# Design review of a minibinder against a HEPN domain-containing protein

The binder covered a mostly helical surface of its target, a HEPN domain-containing protein, where aromatic and aliphatic side chains lay among charged ones. All structures and binding outcomes described here were computed, not measured.

Target sequence: MRKLNSFEDCISKGLLRKIPPSKEKAENSIKFAMEWLDEAGKSLTAGAFNSSVLCSYLSMFHSARAILFYDGFREKSHYCVARYLEENYVKKGLLEAKWVDLLDHYRDLRHTSQYSVESFATKEEAENALETAKKFLERMKKLLDEKERK

Starting binder: GPSDDYDRPLLASFARLIESNFPDEVEPSGERARMTPRALAFLTEQARSFLGDDPDLVADYVEAVREEAGRL

Structure prediction before any mutation:
């Protein structure tokens, strides 16, 4: 008997569900991703490195979520956004695996950072997260552009 | 207050996001900002999107953002 992969598990647990596809929701999600990216930059300049990393992750999350909305999916778990992209894009050769790896990495950092005032992101970590978020946003926008050409 | 339990710069980022999307619907008031129902709904959804579907945590975070916004 074949075991469910992690995407199928997300679906079976109701942590990822089908909704009507929506270009409008996808566009709004990109807009929020851009706004969070701007906040990440402000936080970095202010020396608020923890906040900058978290804002950078929020930008990446909303960037990825745009793909789900375009395709007609809604997550209840951040984990399942990564699993959706892995199954439906990376495994199909439509997206490079590193982007899912980065999303997983910063999701893990978010979990440990947001519940602790003692989290200690360095300036270097914040700079790296911000640069990653910029590239991630551009990659998701390119993916959406490719889908719209079909 | 509730804002003491969280990363204050991040709370400020949430506050600025709401103020940008709902100009004139956030009133600083010293203790906690007053927000229109639609600004509160938007903040709640942003917090839920960030924290996950944990109503008690989300509600507490929303109050923390309102406290931080009251200082701005």
């Amino acid at each position: 008997m074949r075991k469910l992969n992690s995407f199928e598990d997300c679906i079976s647990k109701g942590l990822l569900r089908k909704i009507p596809p929506s270009k409008e929701k996808a566009e709004n999600s990109i807009k929020f991703a851009m706004e969070w990216l701007d906040e990440a930059g402000k936080s970095l300049t202010a020396g608020a490195f923890n906040s900058s990393v978290l804002c950078s992750y929020l930008s990446m999350f909303h960037s990825a979520r745009a793909i789900l909305f375009y395709d007609g999916f809604r997550e209840k778990s951040h984990y399942c956004v990564a699993r959706y992209l892995e199954e439906n894009y990376v495994k199909k050769g439509l997206l490079e695996a590193k982007w899912v790896d980065l999303l997983d990495h910063y999701r893990d950092l978010r979990h440990t950072s947001q519940y602790s005032v003692e989290s200690f992101a360095t300036k270097e970590e914040a700079e790296n997260a911000l640069e990653t978020a910029k590239k991630f946003l551009e990659r998701m926008k390119k993916l959406l552009d490719e889908k719209e050409r079909k | 207050g509730p804002s003491d339990d969280y990363d204050r710069p991040l709370l400020a980022s949430f506050a600025r996001l709401i103020e940008s999307n709902f100009p004139d619907e956030v009133e600083p008031s010293g203790e906690r900002a007053r927000m229109t129902p639609r600004a509160l709904a938007f903040l709640t959804e942003q917090a839920r999107s960030f924290l996950g579907d944990d109503p008690d945590l989300v509600a507490d975070y929303v109050e923390a953002v309102r406290e931080e916004a009251g200082r701005l």

The binder's first helix lay against target residues including Trp36, Glu39 and Leu54, while its second reached Phe32, His78 and Arg110. Each variant was made from the best design so far, called the reference, and compared with it.

1. Gln46→Trp replaced a second-helix glutamine that hydrogen-bonded to target Trp36. Introducing it sharply lowered predicted affinity. No reliable pose emerged, possibly because the bulky indole could not take over the amide's role.

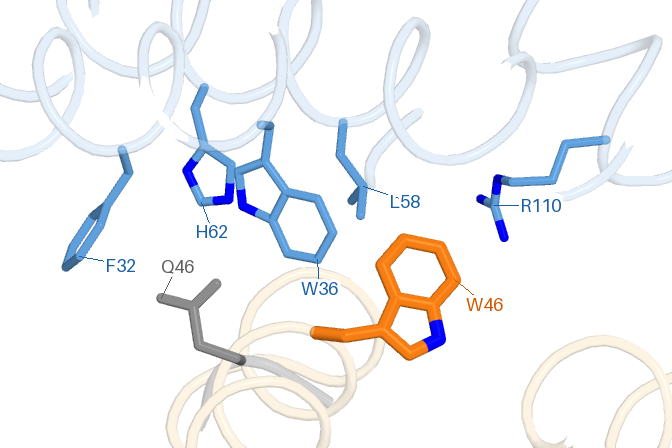
Gln46→Trp, with the old side chain gray, the new one orange, and target Phe32, Trp36, Leu58, His62 and Arg110 blue. Only one of the repeated predictions is pictured each time, with dashes for its possible hydrogen bonds; the description keeps to bonds found in a majority of the models.

2. Leu10→His changed a first-helix residue that rested against target Leu54 and made a backbone hydrogen bond to Ser51. This form was predicted to perform far worse than the reference. Its placement was uncertain, and a polar ring probably suited the nonpolar contact poorly.

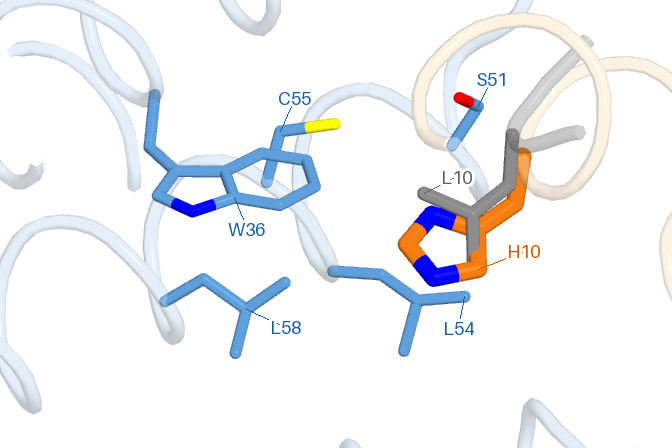
Leu10→His beside target Trp36, Ser51, Leu54 and Leu58.

3. Gln46→Tyr put a phenol in place of the amide bonded to target Trp36. All told, the variant was expected to bind much more weakly. It had no dependable pose, suggesting that a hydroxyl on a rigid ring was no substitute for glutamine.

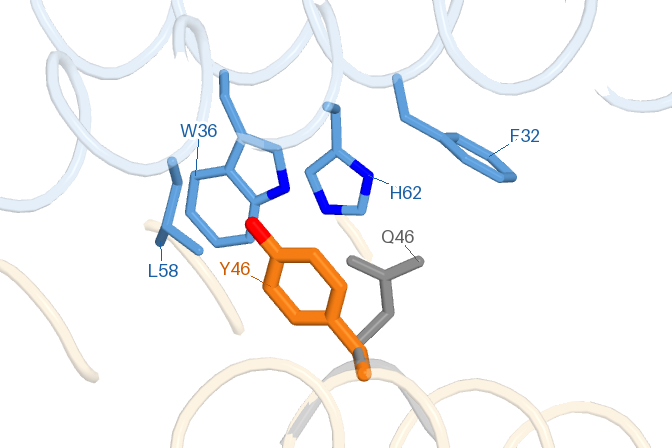
Gln46→Tyr with target Phe32, Trp36, Leu58 and His62.

4. Arg16→Met removed a first-helix charge that formed a salt bridge with target Glu39 but also sat near Lys42. The change greatly weakened modelled affinity and left the binding arrangement unresolved. The salt bridge had probably outweighed any repulsion from the lysine.

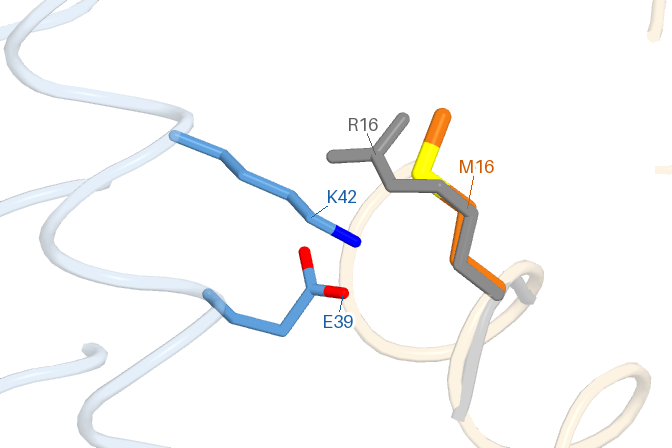
Arg16→Met near target Glu39 and Lys42.

5. Phe50→Glu altered a second-helix residue that nestled against target Leu54, Leu58 and Arg110, with a backbone hydrogen bond to the arginine. The computed verdict was severe impairment, with no trustworthy pose. Any attraction to Arg110 apparently could not repay the loss of hydrophobic packing.

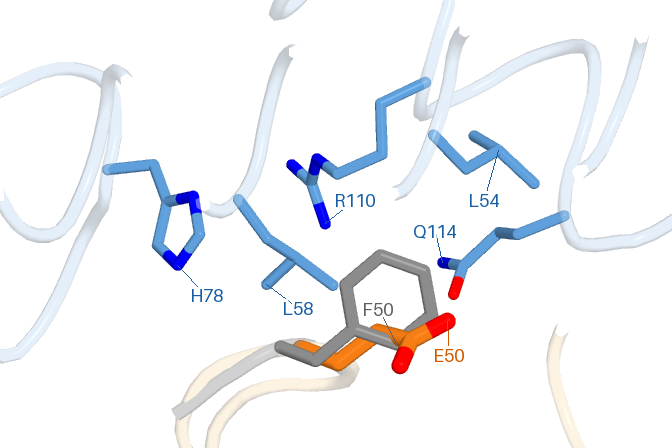
Phe50→Glu among target Leu54, Leu58, His78 and Arg110.

6. Gln46→Phe exchanged the hydrogen-bonding partner of target Trp36 for a nonpolar ring. Introducing it cut predicted affinity steeply, and the binder could not be placed with confidence. All three aromatics had now fared alike, pointing to excess bulk, loss of the amide, or both.

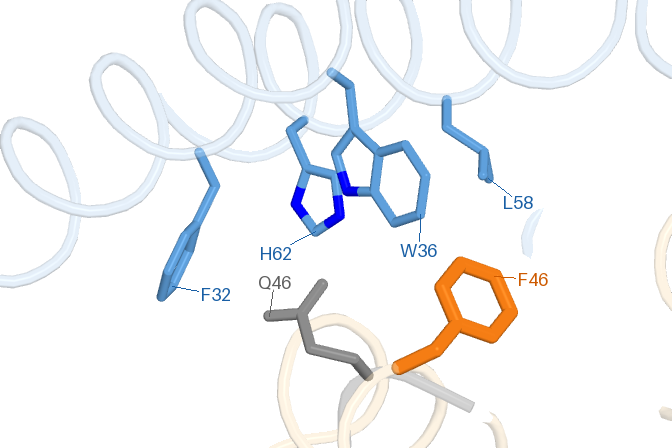
Gln46→Phe with target Phe32, Trp36, Leu58 and His62.

7. Ser49→Asp changed a second-helix residue whose backbone hydrogen-bonded to target His78. This form performed better in the predictions and became the reference. Aspartate kept that bond, packed against target Phe61 and formed a salt bridge with Arg65, although it approached the like-charged Glu75. The added contacts presumably outweighed that repulsion.

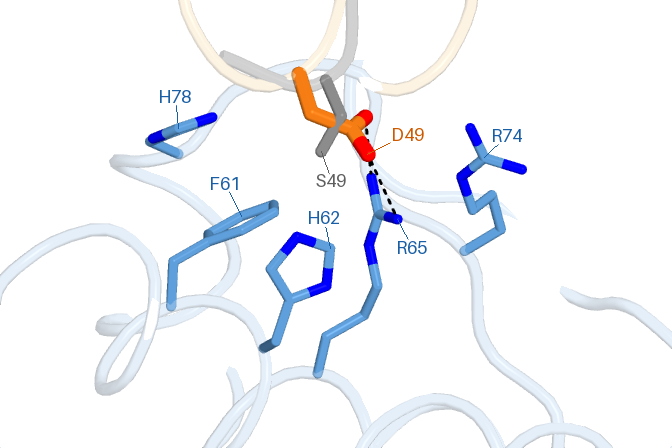
Ser49→Asp beside target Phe61, Arg65 and His78.

8. Asp5→Lys reversed the charge of a loop residue that only grazed target Ser116. Overall, the variant was predicted to bind more strongly, and the change was carried forward. Lysine merely brushed target Tyr115 and Val117, while binder Leu51 gained a contact with target Gln114. The lysine's own contacts did not explain the gain.

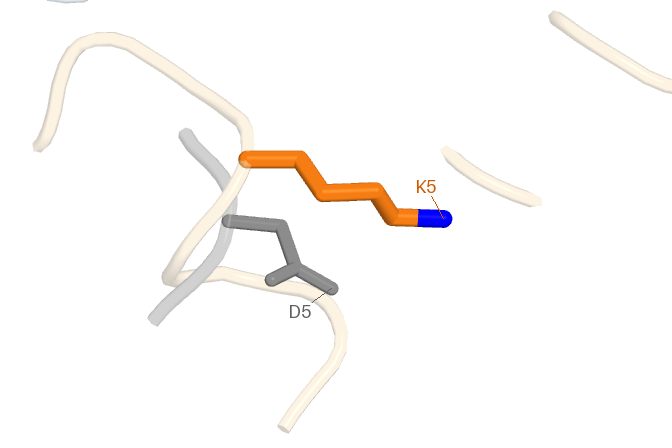
Asp5→Lys, with no target residue close enough to be drawn.

9. Phe14→Lys replaced a first-helix ring lying against target Trp36 and Leu58. The change weakened computed affinity drastically, and no credible pose was found. A charged side chain was probably costly to bury in this hydrophobic patch.

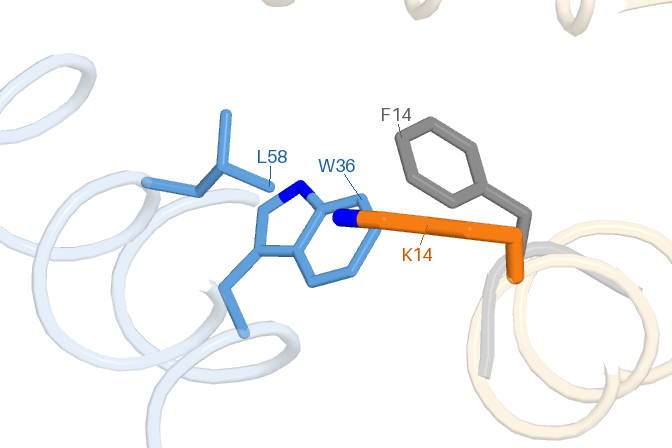
Phe14→Lys with target Trp36 and Leu58.

10. Leu10→Lys put a charge where the binder met target Leu54 and Ser51. The predicted verdict was a large impairment. The complex was poorly defined, as it had been with histidine, consistent with a need for a nonpolar side chain here.

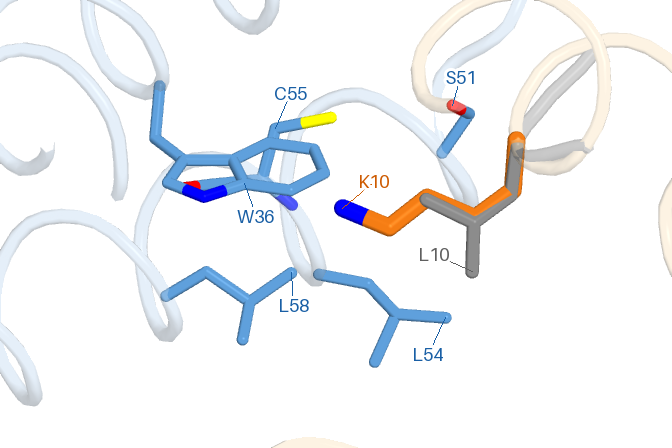
Leu10→Lys near target Trp36, Ser51, Leu54 and Leu58.

11. Phe42→Met swapped a second-helix ring touching target Phe32 for a flexible thioether. Introducing it greatly raised predicted affinity, and this variant became the reference. Methionine still met Phe32, binder Gln46 gained a hydrogen bond to target His62, and binder Leu17 lost contact with target Glu35. The slimmer side chain may have let the second helix settle more favorably.

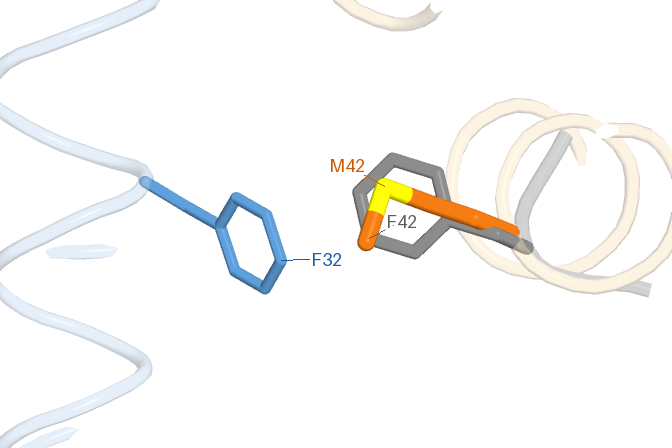
Phe42→Met beside target Phe32.

12. Leu10→Lys was tried again in the new reference, where leucine still contacted target Leu54 and Ser51. This form was modelled to perform far worse. Lysine held no consistent contact with the target, so the improved second helix apparently could not compensate for losing the leucine.

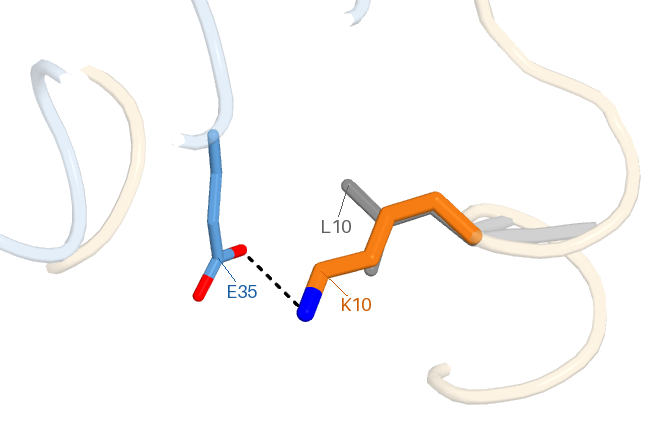
Leu10→Lys with target Glu35.

13. Gln46→Trp was also repeated, now replacing hydrogen bonds to both target Trp36 and His62. On balance, the variant was expected to bind more weakly. Tryptophan made neither bond and leaned on target Phe32, which binder Met42 no longer touched. Packing against target Glu39 also passed from binder Arg16 to Leu17. The indole seemed to disturb its neighbors as well as forfeit the polar contacts.

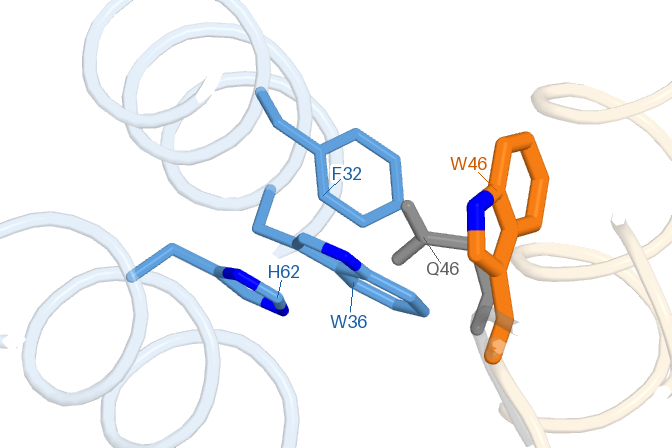
Gln46→Trp among target Phe32, Trp36 and His62.

14. Phe14→Asn substituted a small amide for the ring against target Trp36 and Leu58. This weakened predicted affinity severely. Asparagine reached only Trp36, binder Gln46 lost both hydrogen bonds, and binder Phe50 parted from target Leu54, although binder Asp7 gained contact with target Ser51. Phe14 therefore appeared to support the seating of both helices.

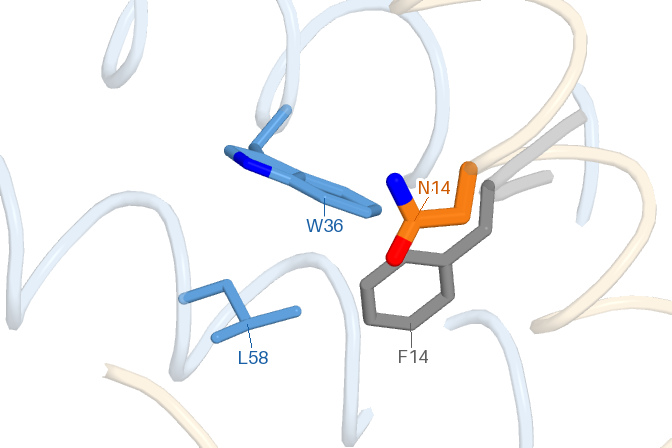
Phe14→Asn with target Trp36 and Leu58.

15. Asp49→Leu removed the carboxylate that paired with target Arg65, near Phe61 and Glu75. The computed verdict was essentially no change, and aspartate was retained. Leucine packed against target Phe61 and Arg65 and kept the backbone bond to His78. The salt bridge thus seemed replaceable, perhaps offset by nonpolar contact and relief of the repulsion from Glu75.

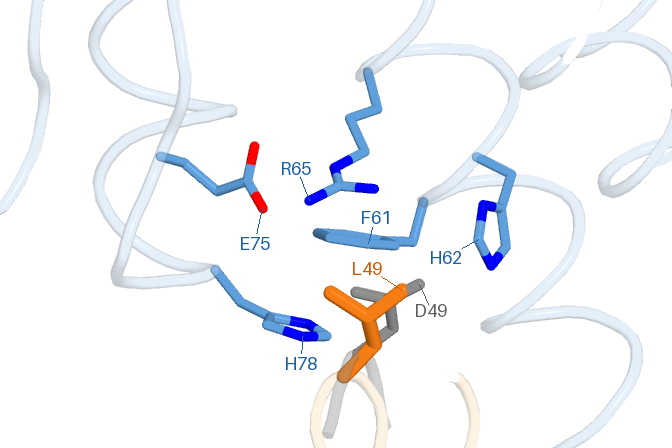
Asp49→Leu beside target Phe61, Arg65, Glu75 and His78.

16. Leu10→Val shortened the side chain resting on target Leu54. Introducing it lowered predicted affinity by a wide margin. Yet valine kept that contact and the backbone bond to target Ser51, against which it now also packed. Binder Asp7 gained a hydrogen bond to target Asn50, and binder Arg16 was no longer near target Lys42. These contacts did not explain the loss, though valine's shorter reach or lower helix propensity might.

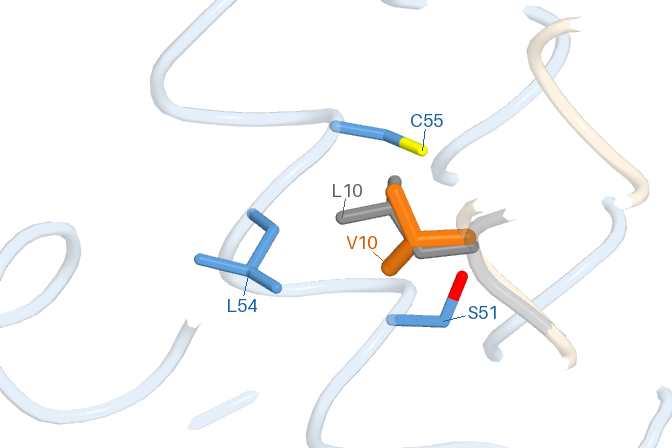
Leu10→Val with target Ser51, Leu54 and Cys55.

17. Lys5→Ile replaced the loop lysine, which by then only skimmed target Val117. This form performed far worse than the reference in the predictions, even though isoleucine packed against target Gln114. Contacts again offered little explanation. Since lysine had outperformed both aspartate and isoleucine, its positive charge may have mattered at longer range.

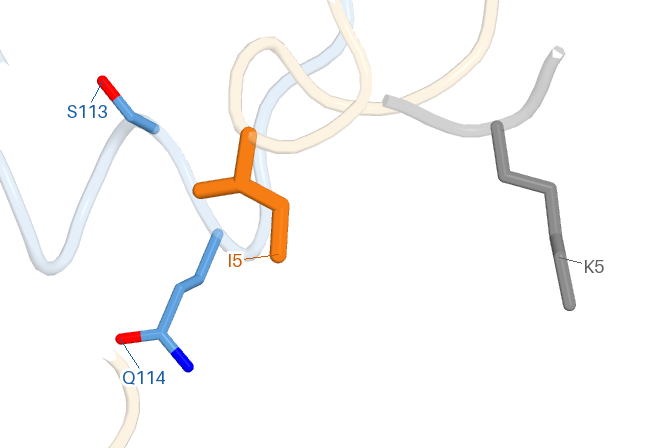
Lys5→Ile near target Ser113 and Gln114.

18. Ala47→Val enlarged a second-helix residue that had no persistent contact with the target. All told, the variant was predicted to bind about as well, and alanine stayed. Valine likewise made no lasting contact, which probably explained the tolerance, although binder Phe14 lost its packing against target Leu58.

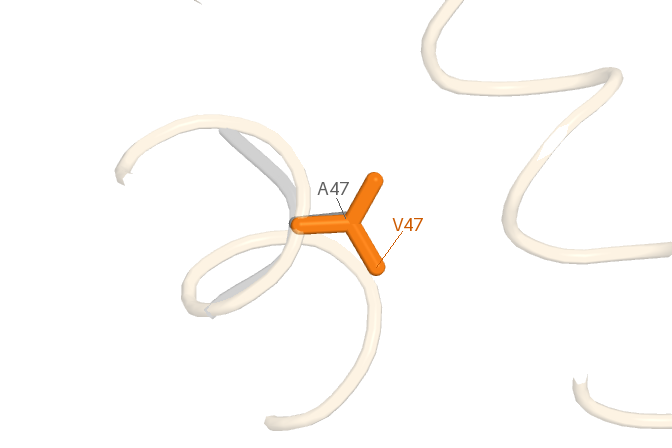
Ala47→Val, with no target residue near enough to be shown.

The best design combined Ser49→Asp, Asp5→Lys and Phe42→Met. It was predicted to bind far better than the starting binder, and its interface was modelled with confidence.

Final binder: GPSDKYDRPLLASFARLIESNFPDEVEPSGERARMTPRALAMLTEQARDFLGDDPDLVADYVEAVREEAGRL

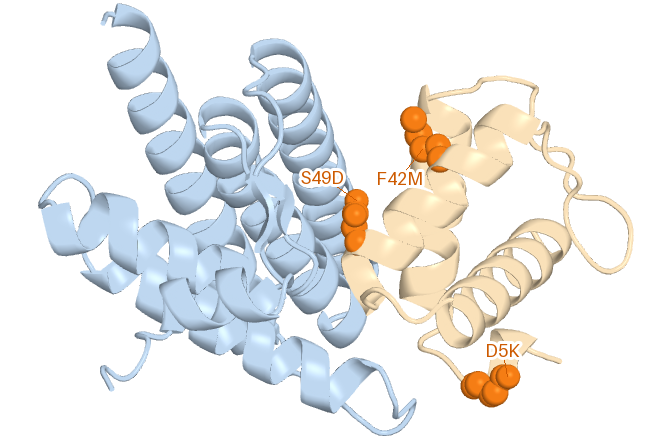
The whole final complex, with the target pale blue, the binder pale orange and the side chains that differ from the start as orange spheres.

The predictions favored a hydrophobic center in which binder Leu10, Phe14 and Phe50 together covered target Trp36, Leu54 and Leu58. Around it, they favored glutamine at binder position 46, hydrogen-bonded to target Trp36 and His62, and arginine at 16, paired with target Glu39. Methionine was strongly preferred to phenylalanine at binder position 42, against target Phe32. Binder position 49 accepted either aspartate or leucine, both of which reached target Phe61 and kept the backbone bond to His78. Lysine was the best residue tried at binder position 5, despite making little contact.

The predictions argued against aromatic rings at binder position 46, polar or charged replacements at 10, 14 and 50, and removal of the positive charge at 5 or 16. At position 10, even valine was strongly disfavored, suggesting that leucine's shape mattered as well as its hydrophobicity.